Sequence edits in a minibinder against a nuclear transport factor 2 family protein

The target is a nuclear transport factor 2 family protein from Lactobacillales.

Target sequence: MTEQLLEKHFRQVNRAMVDQDIDTLEVLLDKEMSLIHMTGYVQPKAEWLADIASGQMSYFSSTHEKVENVKIEGNRAKMTSYDLVEASIWGSTRHTWRLKMDVHFEKKDGDWKIVKQIASTF

Starting binder sequence: SLVQQVETVLIFALAHGFKEILQGAKEFTKTVKVRAFTFTVTVKSADNISVEVKAGKSATKKEIEQVKKVAKRVVEQAKKDFTALLKKLKQ

Co-folded model of the target and the binder:
Amino acid sequence: MTEQLLEKHFRQVNRAMVDQDIDTLEVLLDKEMSLIHMTGYVQPKAEWLADIASGQMSYFSSTHEKVENVKIEGNRAKMTSYDLVEASIWGSTRHTWRLKMDVHFEKKDGDWKIVKQIASTF
Amino acid sequence: SLVQQVETVLIFALAHGFKEILQGAKEFTKTVKVRAFTFTVTVKSADNISVEVKAGKSATKKEIEQVKKVAKRVVEQAKKDFTALLKKLKQ
């Protein structure tokens, strides 16, 4: 039940980023959320959302494959998600990114929020 | 596959580097690893980009050839992409 909720939450984030739905992303992501890229670059939430809005990070599709390693401890949770994301990033050619995402959640005021996303490849 | 993972990581590292150059950096250099391979990515401009490949002991000759070929192809494509972006920004 909670595991399915966390998976649904992350899939909603991916759908919103493809749709450039900044309002939904603001709700689903913690205000202190950061996205840690494959180079180790730590991108704050505000910068990531601005890059989506401007098209500097353009997401064209997201195909969800699976989650694994779900761990829930009180108001904290984490999972690993495997997704195929078609995107053009900072001027790069359009590429299908095989993303292994370590997704961290905190439950705040009864709602789960994503507080960190760590990107690697698979 | 090894080829897909190397391609993905290098495309991102080069894009990250070019973003830093557009924001005013004189040079971006970053080391990234994929399996037995270590890559040193250097971006100075749209036409001054390099990737140095270092193979670990467990890498086979076939893998080394494949990885070096992918790195060359990704670098050449990145030069084209960044040059095209600069032209669009001037229009």

All structures, and the effect of every edit, are computed predictions rather than measurements.

Mutant 1. The starting binder, the first parent, receives A15→D/H16→L in helix 1. A15 rests on target W90, while H16 hydrogen-bonds to target T39 and contacts Y41 and W90. The pair is predicted to be highly detrimental to binding. No reliable pose emerges, perhaps because a carboxylate suits the tryptophan poorly or because the histidine's contacts are missed.

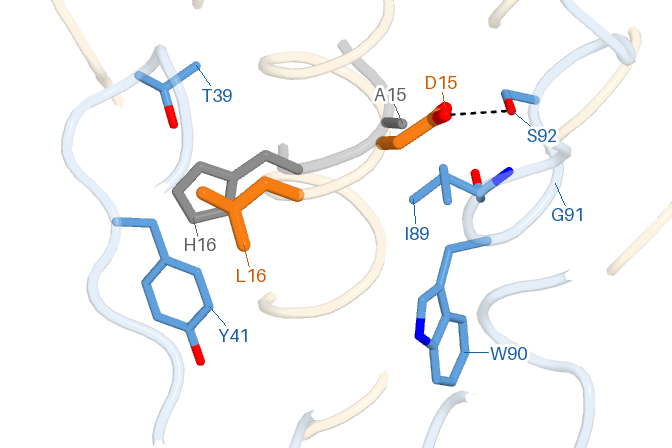
A15→D/H16→L near target T39, Y41 and W90, with old side chains gray, new ones orange and target residues blue. Throughout, dashed lines are the polar contacts of just the one model drawn; the discussion ignores those that don't recur across predictions.

Mutant 2. A15→N/K19→E changes two binder residues lying against target W90, of which K19 also forms a salt bridge with target E47. This mutant is modelled as a far worse binder than the parent. Its placement is uncertain, though repulsion between the two glutamates could contribute.

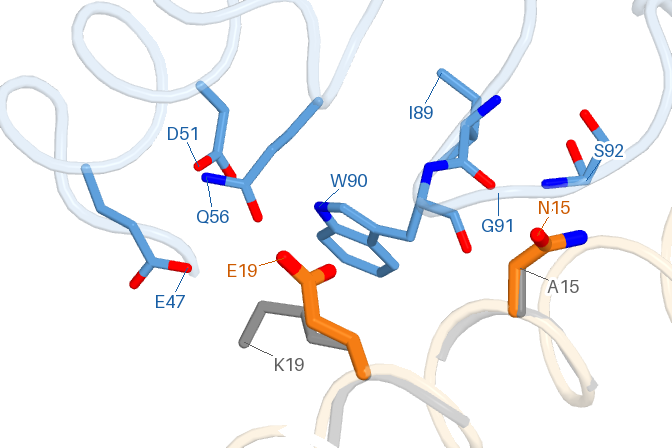
A15→N/K19→E overlaid on the parent's pose, near target E47, D51 and W90.

Mutant 3. D81→N alters a helix 2 residue that hydrogen-bonds to the backbone of target T93. Here the edit sharply lowers predicted binding. N81 only grazes the target's G91–T93 loop, suggesting that an amide cannot replace the carboxylate, a stronger hydrogen-bond acceptor.

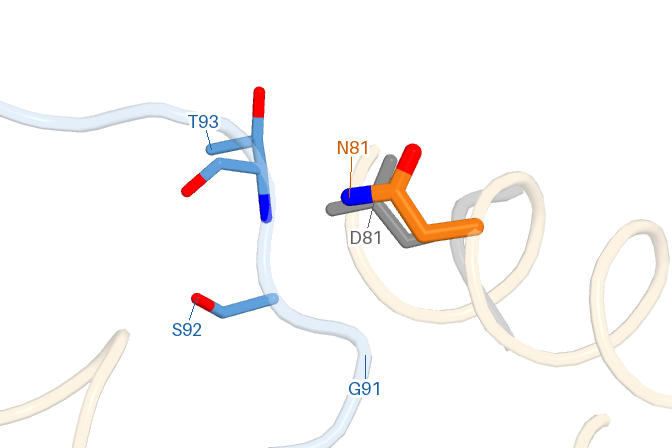
D81→N beside target G91, S92 and T93.

Mutant 4. K19→L/K30→L replaces the lysine paired with target E47 and a strand 1 lysine bonded to the backbone of target T39. If the binder acquires both, the complex is expected to be much less stable. No dependable pose is found. Leucine can make neither polar interaction, so either loss may be responsible.

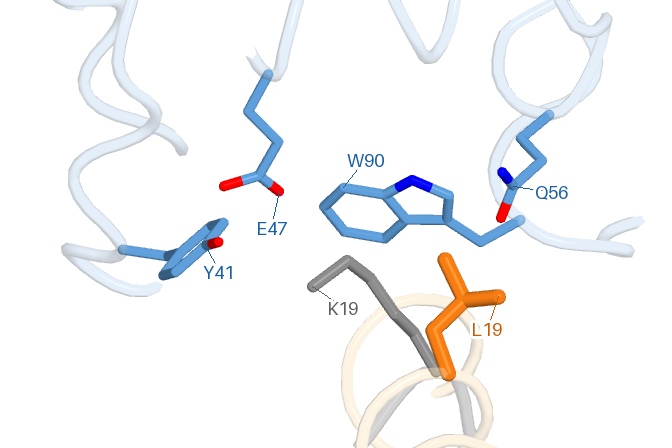
K19→L overlaid on the parent's pose, near target Y41, E47 and W90.

Mutant 5. Q5→A/F12→L shortens two helix 1 side chains. Q5 touches target T121 and F122, and F12 sits among target H37, M38, T39, I89, W90 and W97. With these edits, the modelled complex seems more tightly bound. A5 makes little contact, while L12 keeps every partner except target M38, now met by binder V9. Binder K19 gains a salt bridge to target D51, although E7 and H16 release target H95 and T39, respectively. Leucine may let the helix settle better, but neither edit is tested alone. This mutant becomes the parent.

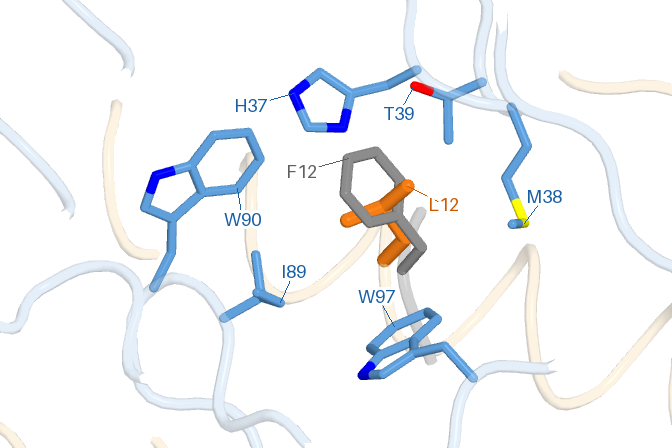
F12→L among target H37, M38, T39, I89, W90 and W97.

Mutant 6. Q4→L/L12→I changes the helix 1 glutamine lying on target R98 and the newly installed leucine. Applied to this binder, the edits are predicted to be strongly detrimental. L4 still meets R98, but I12 retains only target T39 and W97, and binder T8 loses its hydrogen bond to target H95. Isoleucine's β-branch may fit poorly, though the glutamine could also be missed.

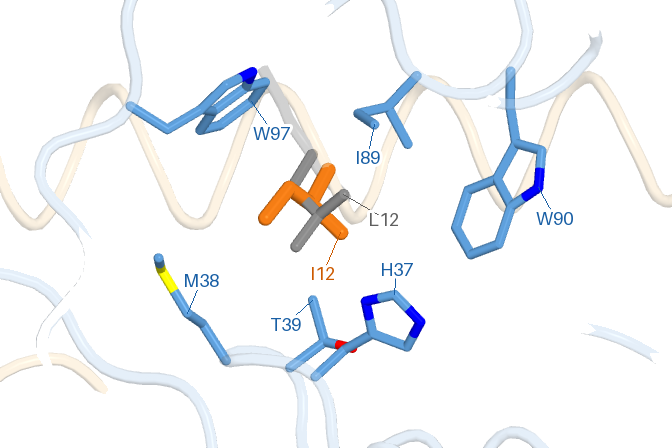
L12→I among target H37, T39, I89, W90 and W97.

Mutant 7. Q4→R changes only the binder residue resting on target R98. The mutant is predicted to be a much worse binder than the parent. The two arginines lie close together and probably repel, which may explain why binder T8 loses its bond to target H95 and binder F18 leaves target G91.

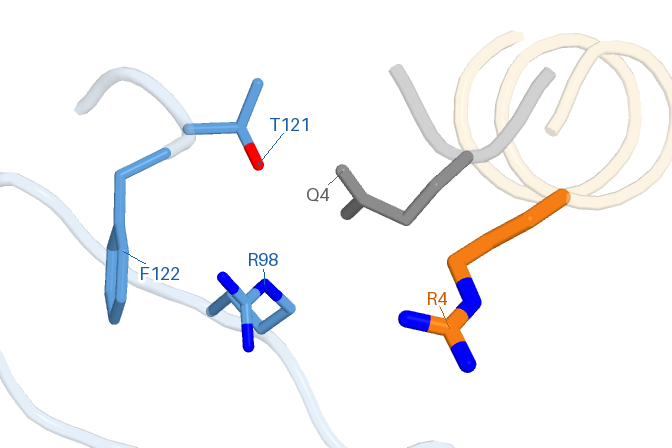
Q4→R near target R98, T121 and F122.

Mutant 8. I11→T replaces a helix 1 residue nestled against target H95 and W97. Here the edit lowers computed binding. T11 reaches only W97, and the bond from binder T8 to H95 disappears. The smaller, more polar side chain presumably covers these aromatic rings less well.

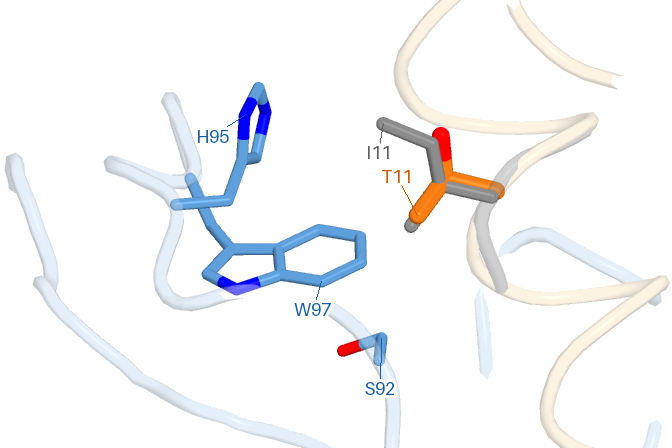
I11→T beside target H95 and W97.

Mutant 9. V9→A trims the helix 1 residue that contacts target M38. With alanine there, the complex is expected to be far less stable. A9 makes no lasting contact, binder L12 loses target H37 and I89, and binder V32 loses target T39. Valine thus appears to support the neighbouring packing as well as its own.

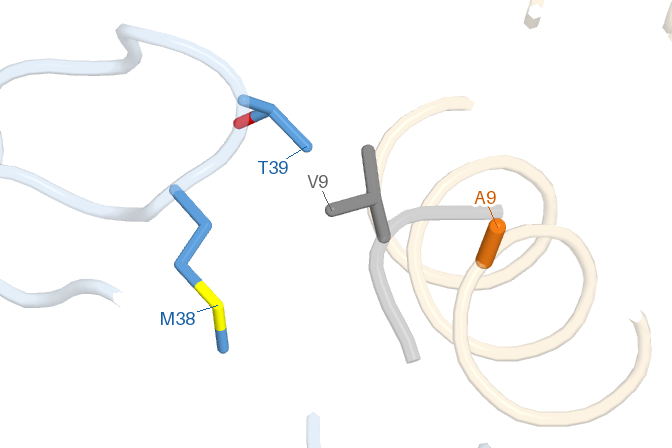
V9→A beside target M38 and T39.

Mutant 10. L12→Y enlarges the binder residue surrounded by target H37, T39, I89, W90 and W97. With this edit, the modelled complex seems much more loosely bound. Y12 hydrogen-bonds to H37, and binder H16 and K30 regain bonds to T39. However, Y12 leaves I89 and W90, and binder V9 and V32 lose their packing. The added hydrogen bonds apparently do not repay the lost nonpolar contact.

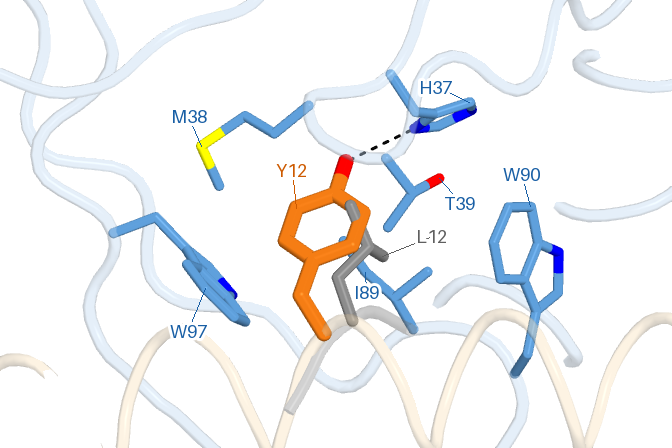
L12→Y among target H37, T39, I89, W90 and W97.

Mutant 11. A13→M/K30→Q changes residues in helix 1 and strand 1 that only brush target T39 in the parent. Together they are predicted to be detrimental to binding. M13 now lies against T39, but Q30 finds no steady partner, and binder F18 and K19 lose target G91 and D51, respectively. Either the added bulk or the missing lysine could shift the binder.

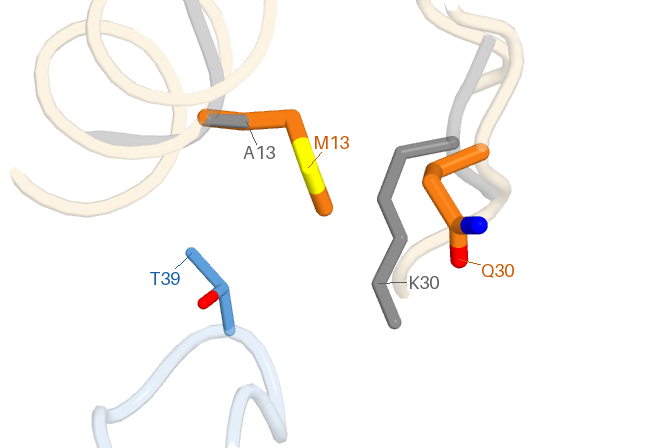
A13→M/K30→Q beside target T39.

Mutant 12. T8→D replaces a helix 1 threonine that contacts target M38 and W97 and hydrogen-bonds to target H95. This mutant is modelled as a better binder than the parent. D8 keeps the H95 bond, adds bonds to target T121 and the backbone of target R98, and bonds through its own backbone to W97. Binder Q77 reaches target T93, while binder L12 and K19 give up target W97 and D51. A better polar fit to this target strand may underlie the gain. This mutant becomes the parent.

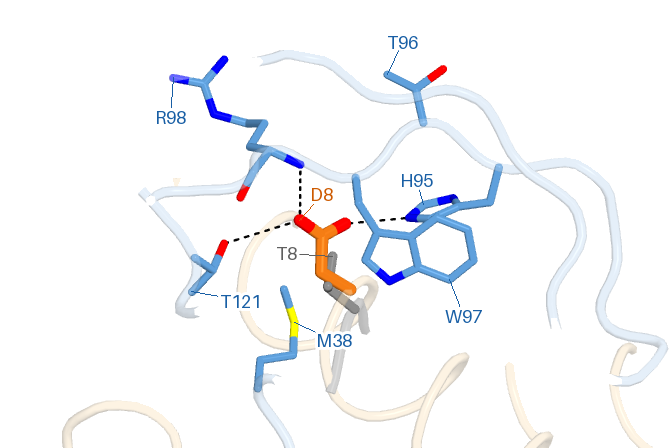
T8→D among target H95, W97, R98 and T121.

Mutant 13. A5→H/L12→E replaces an alanine that scarcely reaches target T121 and the leucine contacting target H37, T39, I89 and W90. Here the pair lowers predicted binding. Binder H5 meets T121, and E12 hydrogen-bonds to H37 but leaves W90. Placing a charge in a largely nonpolar site is a plausible cost, although the edits are not separated.

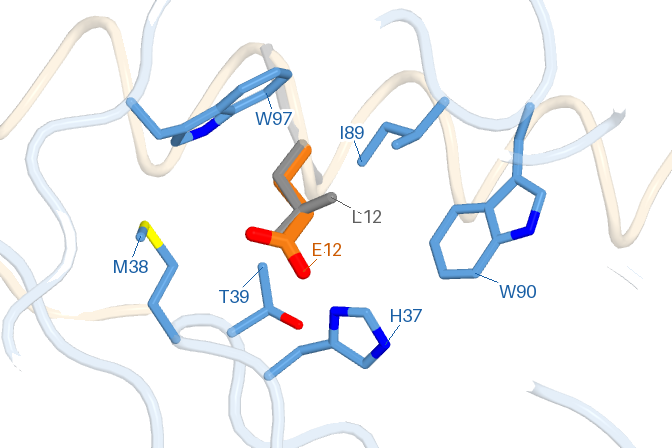
L12→E among target H37, T39, I89 and W90.

Mutant 14. L12→A/K19→T shrinks the same leucine and the lysine that pairs with target E47, both of which touch target W90. If the binder acquires these edits, the complex is expected to be far less stable. Both new residues make only glancing contact, and binder V32 leaves target T39. They are probably too short to supply the packing and the salt bridge.

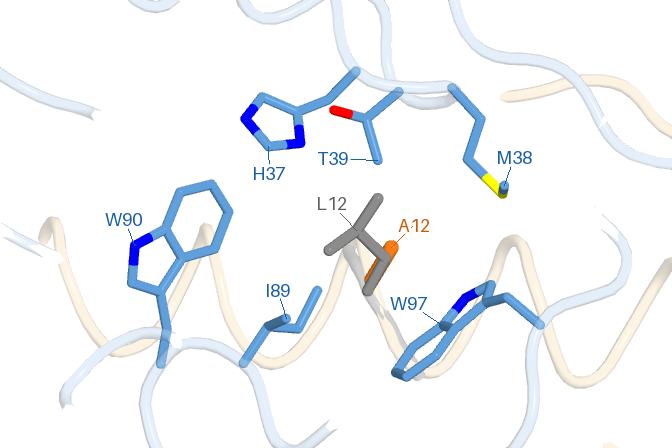
L12→A among target M38, T39, I89, W90 and W97.

Mutant 15. V32→T swaps a methyl for a hydroxyl where strand 1 rests on target T39. With this edit, the modelled complex seems more loosely bound. T32 only skims the target, and binder F18, Q77 and D81 lose contacts along the target's G91–T93 loop. Since the shapes are similar, polarity is the likely cause.

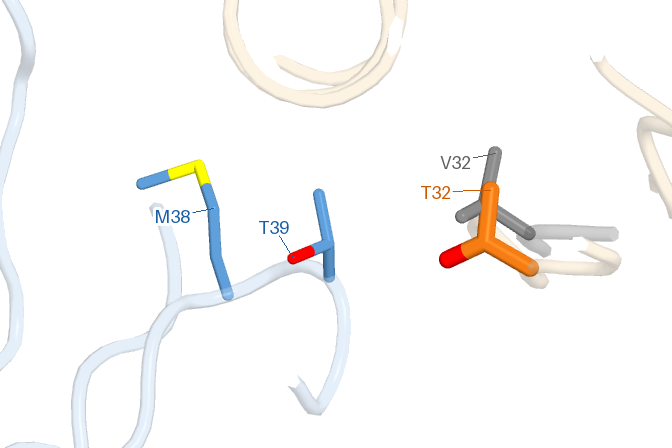
V32→T beside target M38 and T39.

Mutant 16. V9→I adds one carbon to the binder side chain touching target M38. The edit is predicted to be about neutral for binding and is not carried forward. I9 keeps the same contact, suggesting that valine is already large enough.

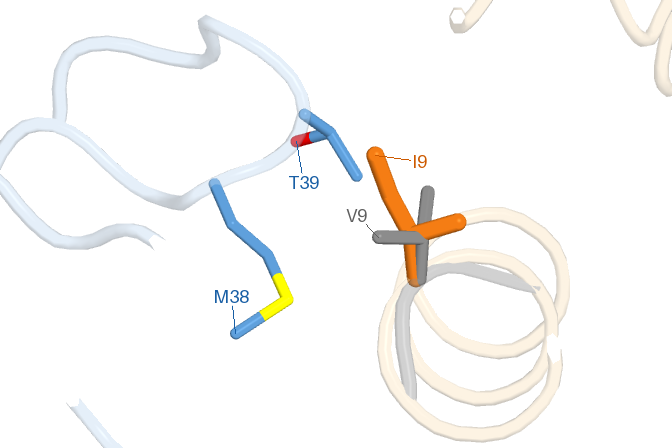
V9→I beside target M38 and T39.

Mutant 17. D8→S replaces the aspartate bonded to target H95, W97, R98 and T121. The mutant is predicted to be about as good a binder as the parent, which is retained. S8 keeps only the H95 bond and the backbone bond to W97, and binder Q4 leaves R98. The charge and extra bonds therefore seem dispensable. What aspartate and serine share, and threonine lacks, is the W97 bond and an unbranched β-carbon, which may matter more.

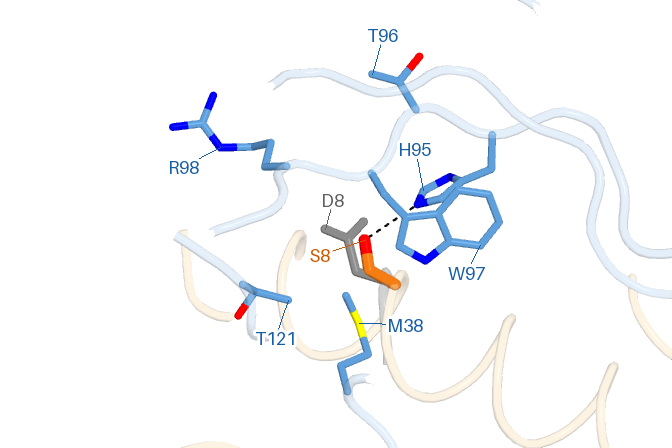
D8→S among target H95, W97, R98 and T121.

The best design by prediction is mutant 12, which carries Q5→A/T8→D/F12→L relative to the start and has a confidently modelled interface.

Final binder sequence: SLVQAVEDVLILALAHGFKEILQGAKEFTKTVKVRAFTFTVTVKSADNISVEVKAGKSATKKEIEQVKKVAKRVVEQAKKDFTALLKKLKQ

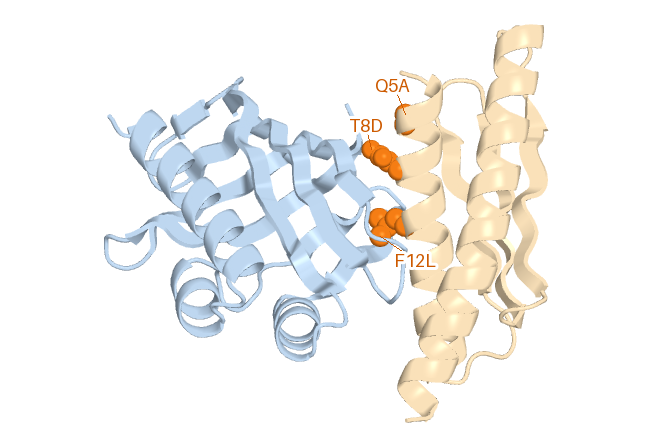
The final complex, with the target pale blue, the binder pale orange and side chains that differ from the start as orange spheres.

The predictions favor an interface carried mainly by binder helix 1. Position 8 suits a small hydrogen-bonding residue, aspartate or serine, facing target H95 and W97, with isoleucine at 11 covering the same rings. Position 9 suits valine or isoleucine against target M38. The best designs have leucine at 12, among target H37, T39, I89 and W90. They also keep A15, H16 and K19 around target W90, with K19 paired to target E47, although these three are changed only in double mutants. Beyond this helix, the predictions favor valine at 32 against target T39 and aspartate at 81 against the backbone of target T93.

They disfavor arginine at binder position 4 beside target R98, alanine at 9, threonine at 11 or 32, tyrosine at 12 and asparagine at 81. Isoleucine, glutamate and alanine at 12 also fare poorly, each alongside a second edit. Around position 12, preserving nonpolar packing is expected to serve binding better than trading it for hydrogen bonds.